Engineer: How does a binder cover exposed hydrophobic strands while accommodating the charged residues around them? That is the problem at this site on UPF0212 protein VNG_0879C, from Halobacterium salinarum.

The target sequence is: MSNYVVAMEAAWLVRDVENSDDAIGVAVSEAGKRLNDQDLDYVEVEAGVTGCPACGEGLDAAFLAANTALVGLVLELTVFNADSDEHAQRIAKSEVGGALRDVPLEVIDVIEDGDAPAEEA

The starting nanobody is: EVQLVESGGRLVRTGGSLRLSCAASGSVSAVALYGWFRQAPGKEREVVALIFVETGSTWHADFVKGRFTISRDNAKNTVYLQMNSLKPEDTAVYYCAAVRLRFLNIYWGQGTQVTVSS

Analyst: All structures and binding effects here are predicted, and none is measured. Numbering runs sequentially along each chain, not by an antibody scheme. The nanobody meets the target with its framework and its CDR2 and CDR3 loops.

Engineer: Would asparagine in place of Thr55, with isoleucine in place of Ser57, hurt the binder's grip?

Analyst: No, predicted binding improves, and both CDR2 mutations enter the working design. Thr55 only grazes the target's Arg101, whereas Asn55 hydrogen-bonds to its backbone. Ile57 trades serine's hydrogen bond to target Asp102 for packing against it. This step cannot separate their contributions.

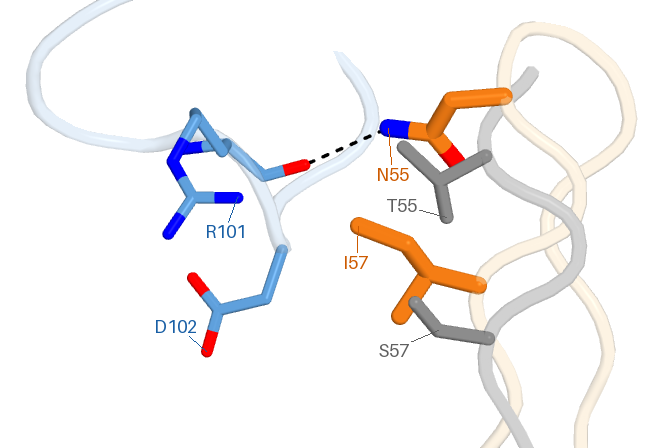
Asparagine in place of Thr55 and isoleucine in place of Ser57, with old side chains gray, new ones orange, and target Arg101 and Asp102 blue. These views use one predicted model apiece and draw its polar contacts as dashes; the text follows the consensus of the predictions, so the two can differ.

Engineer: What is your estimate for threonine in place of Val99, with leucine in place of Ile106?

Analyst: Binding weakens greatly, by this estimate. These CDR3 residues originally rest on target Leu70 and Phe63, respectively, and the variant has no reliable pose. Added polarity at 99 or shifted branching at 106 could be responsible.

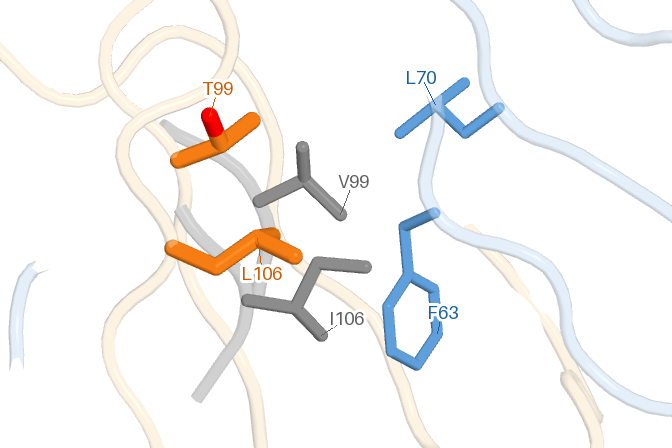
Threonine in place of Val99 and leucine in place of Ile106, with target Phe63 and Leu70.

Engineer: With isoleucine in place of Glu54 and leucine in place of Ile106, is the binder stronger or weaker?

Analyst: Much weaker, as predicted, with no dependable placement. Losing CDR2's Glu54 removes a salt bridge to target Lys93. Leu106 also appears in the previous step, which casts suspicion on it without isolating it.

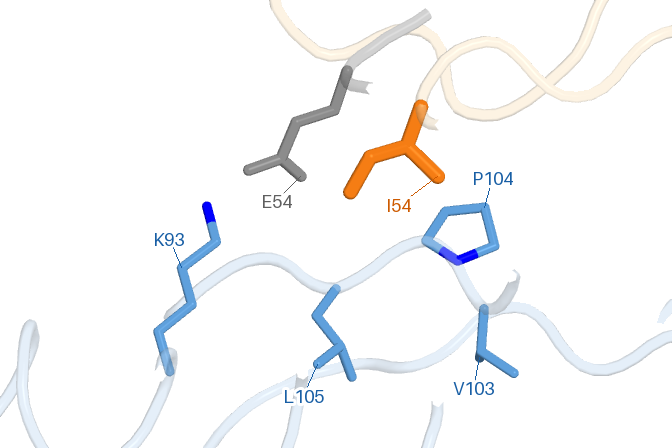
Isoleucine in place of Glu54, with target Lys93 and Val103 through Leu105.

Engineer: Would leucine in place of Tyr34 loosen the grip?

Analyst: No, it is predicted to improve it, and Leu34 is kept. Neither residue at this CDR1 position touches the target consistently, so contacts do not explain the gain.

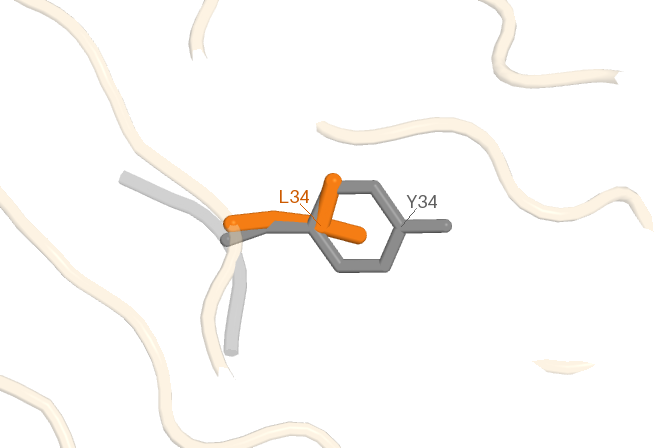
Leucine in place of Tyr34, with no target residue near enough to draw.

Engineer: Does tyrosine in place of both Leu50 and Leu101 strengthen, weaken or preserve binding?

Analyst: It weakens it sharply, by this estimate. In CDR2, Leu50 only brushes target Leu13, while CDR3's Leu101 nestles against target Glu9, Ala11, Pro104, Leu105 and Glu106. The variant cannot be placed confidently, and either ring might be too bulky.

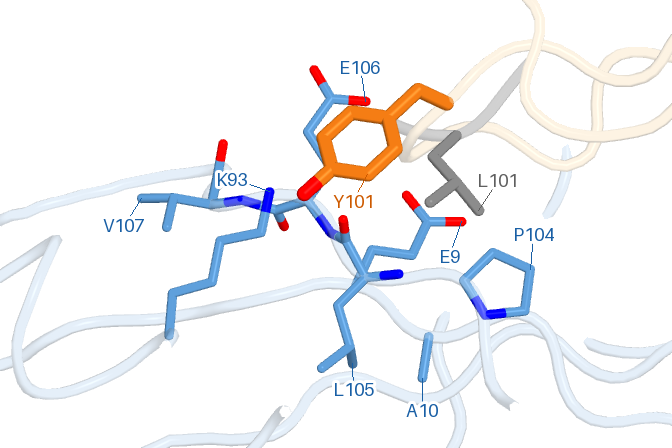
Tyrosine in place of Leu101, overlaid on the earlier design's pose, with target residues including Glu9, Pro104 and Glu106.

Engineer: Would you call the binder stronger or weaker with asparagine in place of Leu101?

Analyst: Far weaker, in the prediction. No convincing pose replaces leucine's contacts. Asparagine is similar in size but polar, which suggests that this spot needs hydrophobic packing despite the target's nearby glutamates.

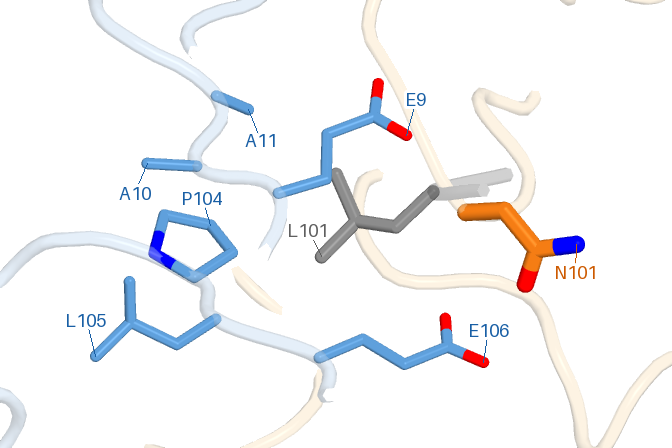
Asparagine in place of Leu101, overlaid on the earlier design's pose, with target residues including Ala11 and Pro104.

Engineer: Would serine in place of Ala30, with valine in place of Arg100, hurt binding?

Analyst: No, modelled binding improves, and both join the working design. Neither position, in CDR1 and CDR3 respectively, holds a steady target contact before or after. Nearby, binder Phe103 gains packing on target Thr50, while binder Arg102 loses hydrogen bonds to target Glu9 and Val107. CDR3 may settle differently, but neither mutation can take sole credit.

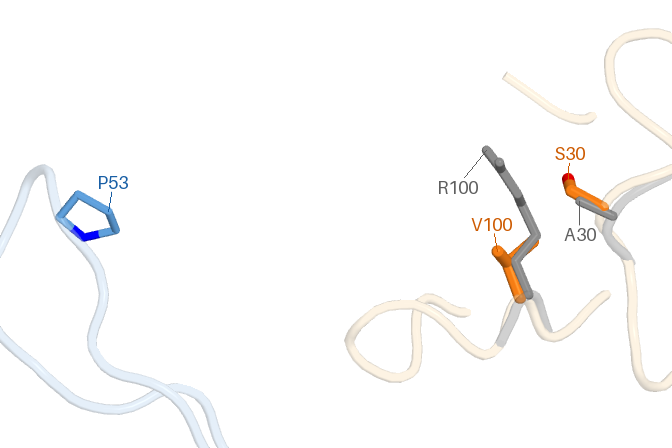
Serine in place of Ala30 and valine in place of Arg100, with target Pro53.

Engineer: What is your best estimate for lysine in place of Leu101?

Analyst: Binding is expected to weaken greatly. Leucine packs against target Glu9 and Glu106, so a positive charge might seem suitable, yet lysine yields no trustworthy pose. Charge apparently cannot replace the branched hydrocarbon's fit.

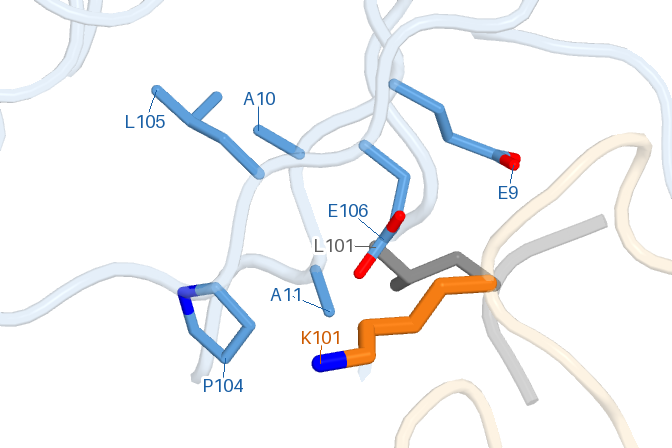
Lysine in place of Leu101, with target residues including Glu9 and Glu106.

Engineer: With tyrosine in place of Leu101 alone, is the result stronger or weaker?

Analyst: Much weaker, as modelled. Tyrosine hydrogen-bonds to the backbone of target Leu105 and packs against Leu105 and Glu106, but gives up Glu9, Ala11 and Pro104. Binder Leu104 also shifts from target Val71 to Gly72. The new bond seems poor compensation for the lost packing.

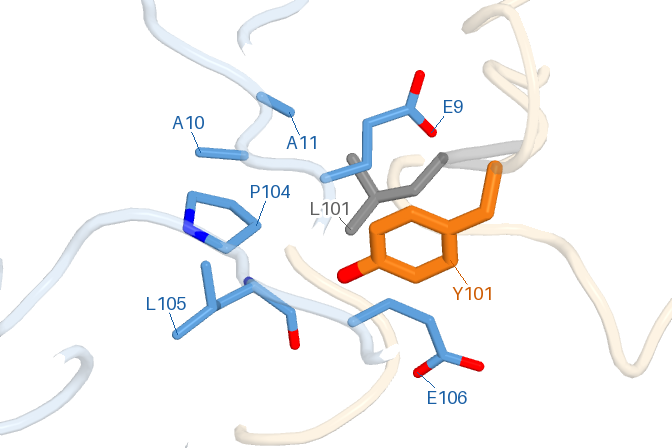
Tyrosine in place of Leu101, with target residues including Ala11, Leu105 and Glu106.

Engineer: Would tyrosine in place of both Ile57 and Leu101 hurt the grip?

Analyst: Yes, predicted binding falls steeply. Ile57 ordinarily lies against target Arg101 and Asp102, and Leu101 against the target's strands, but this variant's placement is uncertain. Tyr101 alone is already damaging, so this says little about Tyr57.

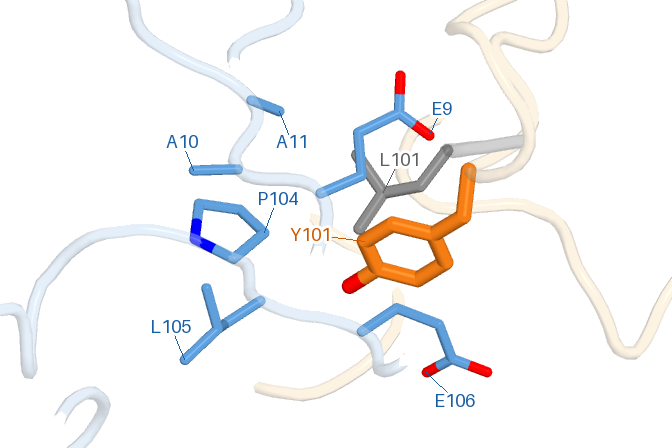
Tyrosine in place of Leu101, with target residues including Glu9 and Pro104.

Engineer: Does isoleucine in place of Leu50 strengthen, weaken or preserve binding?

Analyst: It weakens it greatly, by this estimate. In the current working design, Leu50 packs against target Leu13, which isoleucine scarcely reaches. Binder Arg102 also loses a salt bridge to target Glu106 and gains a backbone hydrogen bond to Glu9. Branching closer to the backbone may spoil the fit at 50.

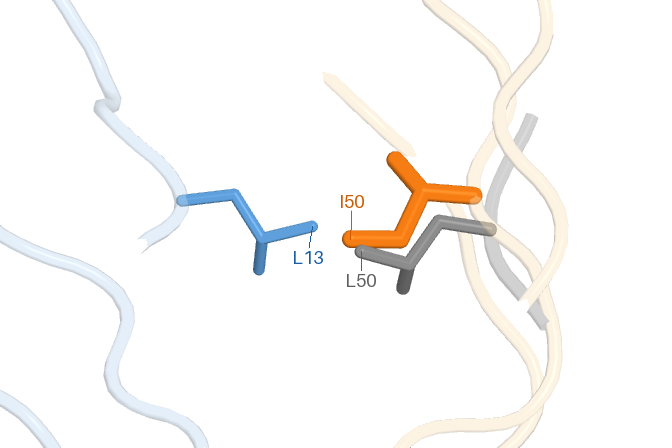
Isoleucine in place of Leu50, with target Leu13.

Engineer: Does arginine in place of Leu104 make a stronger or weaker binder?

Analyst: A far weaker one, in the prediction. This CDR3 leucine covers target Leu70 and Val71, and the arginine variant finds no reliable pose. Burying a charge on that hydrophobic surface is probably costly.

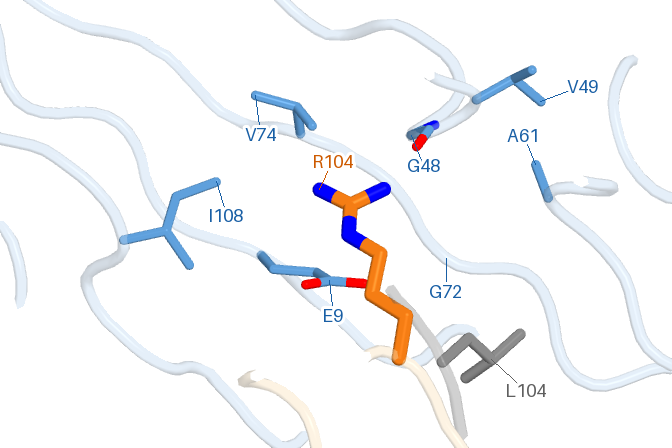
Arginine in place of Leu104, overlaid on the earlier design's pose, with target residues including Glu9, Val49 and Gly72.

Engineer: Would restoring serine in place of Ile57 hurt binding?

Analyst: Yes, it is expected to weaken it. Isoleucine's packing on target Arg101 and Asp102 gives way to no lasting contact, and binder Asn55 loses its hydrogen bond to the Arg101 backbone. Ile57 thus appears to contribute, perhaps partly by steadying its neighbor.

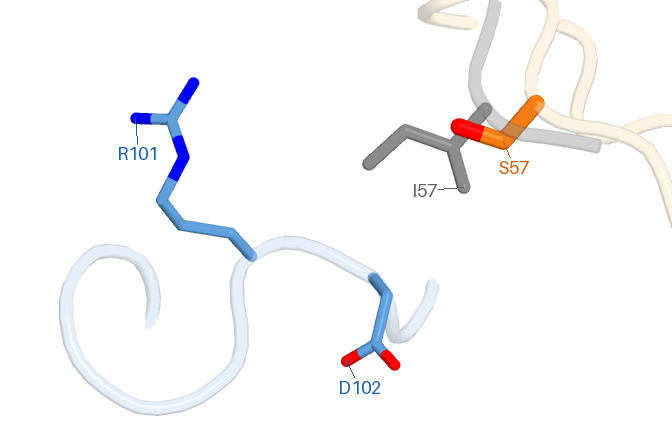
Serine in place of Ile57, with target Arg101 and Asp102.

Engineer: How do you estimate arginine in place of Leu101, with tryptophan in place of Ile106?

Analyst: Computed binding weakens sharply, and no credible pose emerges. The mutations replace both the leucine beside target Ala11 and Pro104 and the isoleucine on target Phe63. Given the lysine result, Arg101 in the binder could suffice, leaving tryptophan's effect unknown.

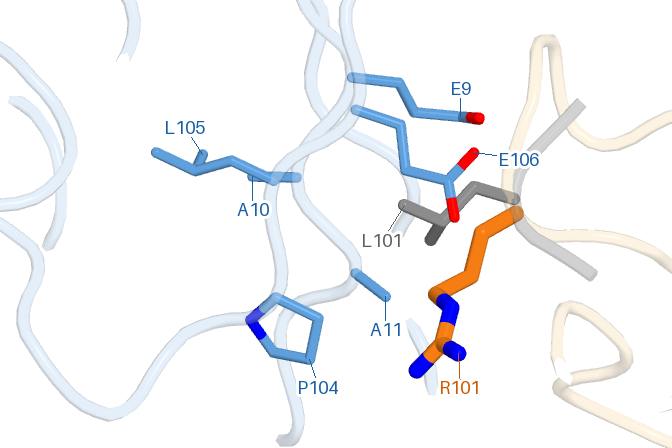
Arginine in place of Leu101, with target residues including Glu9, Ala11 and Pro104.

Engineer: With tryptophan in place of both Ile57 and Leu104, is binding stronger or weaker?

Analyst: Weaker, as predicted. Trp104 retains target Leu70 and Val71, adds Ala11, Thr50, Ala61 and Gly72, and hydrogen-bonds to the Ala61 backbone. However, Trp57 loses hold of target Arg101 and Asp102, and binder Trp59, Val99 and Phe103 lose packing on target Arg15, Leu70 and Thr50, respectively. Those losses may outweigh the local gain.

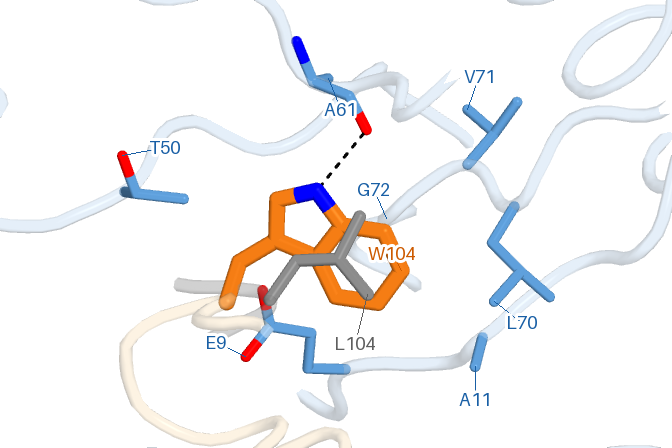
Tryptophan in place of Leu104, with target residues including Ala61, Leu70 and Val71.

Engineer: Would asparagine in place of Phe52 hurt the grip?

Analyst: No, the predicted grip improves, and Asn52 is carried forward. In CDR2, phenylalanine presses on target Asp102, Val103 and Pro104, which asparagine only skims. Meanwhile, binder Trp59 gains packing on target Thr68, and binder His60 and Arg102 gain backbone hydrogen bonds to target Arg15 and Glu9, respectively. Removing the ring may let the wider interface seat better.

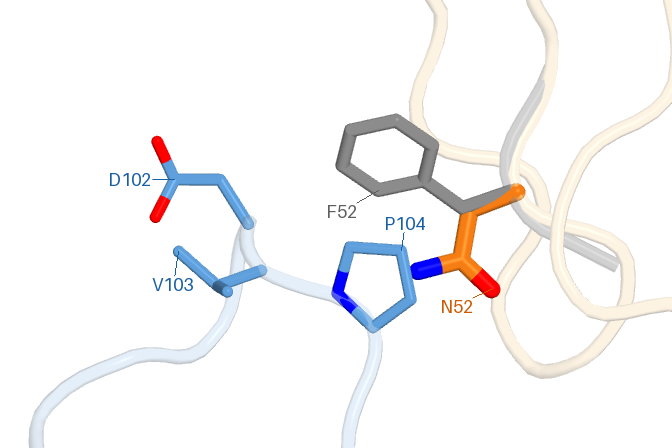
Asparagine in place of Phe52, with target Asp102, Val103 and Pro104.

Engineer: Does tryptophan in place of Glu54 strengthen, weaken or preserve binding?

Analyst: It weakens it, by this estimate. The salt bridge to target Lys93 is exchanged for glancing contact with Pro104, Leu105 and Glu106, and binder Arg102 loses its backbone hydrogen bond to target Glu9. Charge pairing seems more useful here than bulk.

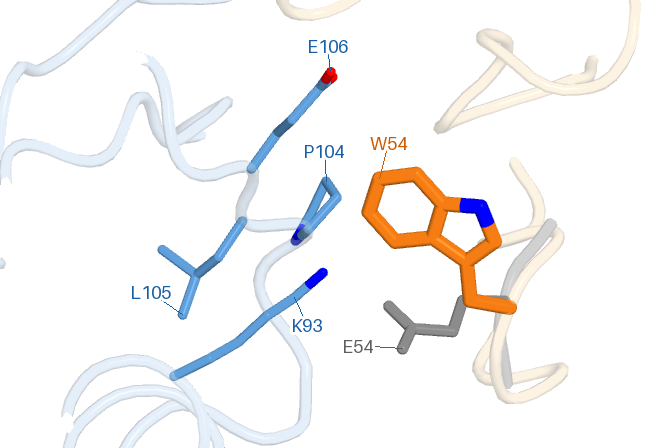
Tryptophan in place of Glu54, with target Lys93 and Pro104 through Glu106.

Engineer: Is the binder stronger or weaker with alanine in place of Val99?

Analyst: Weaker, as modelled. Valine rests on target Leu70, and alanine seems too short to do more than graze it. Binder Glu44 also loses packing on target Ala66, and binder His60 its backbone hydrogen bond to target Arg15.

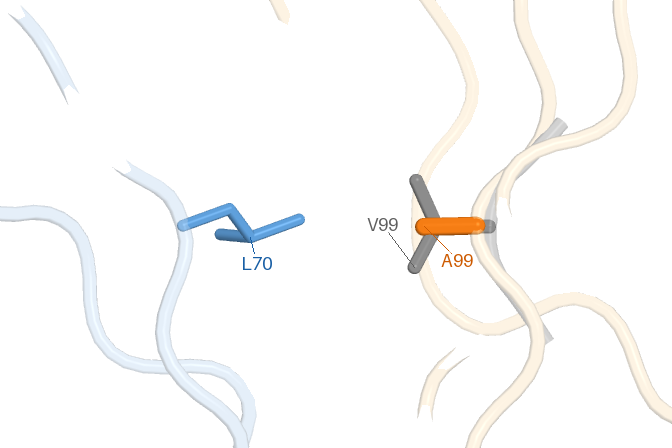
Alanine in place of Val99, with target Leu70.

Engineer: Which design comes out best overall?

Analyst: The one carrying Ser30, Leu34, Asn52, Asn55, Ile57 and Val100. It is predicted to bind far better than the starting design, with moderate confidence in its interface.

Its sequence is: EVQLVESGGRLVRTGGSLRLSCAASGSVSSVALLGWFRQAPGKEREVVALINVENGITWHADFVKGRFTISRDNAKNTVYLQMNSLKPEDTAVYYCAAVVLRFLNIYWGQGTQVTVSS

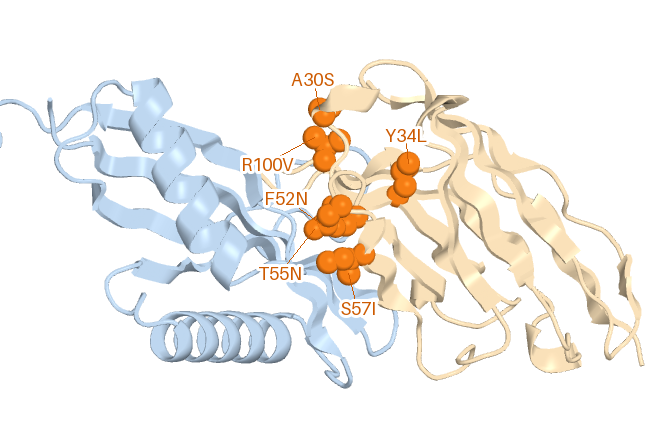
The whole final complex, with the target pale blue, the binder pale orange, and side chains that differ from the start as orange spheres.

Engineer: What does this target want from a binder?

Analyst: The predictions favor closely fitted aliphatic side chains on the target's strands: binder Leu101 against Ala11 and Pro104, Leu104 against Leu70 and Val71, Val99 against Leu70, and Leu50 against Leu13. Binder Ile106 joins Phe37 and Trp108 on target Phe63, though its own contribution is never isolated.

In CDR2, they favor an acidic Glu54 facing target Lys93, Asn55 and Ile57 along the target's Arg101 and Asp102 loop, and the smaller, polar asparagine over phenylalanine at 52. The framework adds a backbone hydrogen bond from Arg45 to target Ala66 and a salt bridge from Asp62 to target Arg15, both untested by mutation.

They disfavor polar, positive or aromatic replacements at binder position 101, arginine at 104, isoleucine at 50, tryptophan at 54, and shortening at 57 or 99. Each mutation is best judged across the whole interface, since predicted binding can improve as one residue loses contact and worsen as one gains it.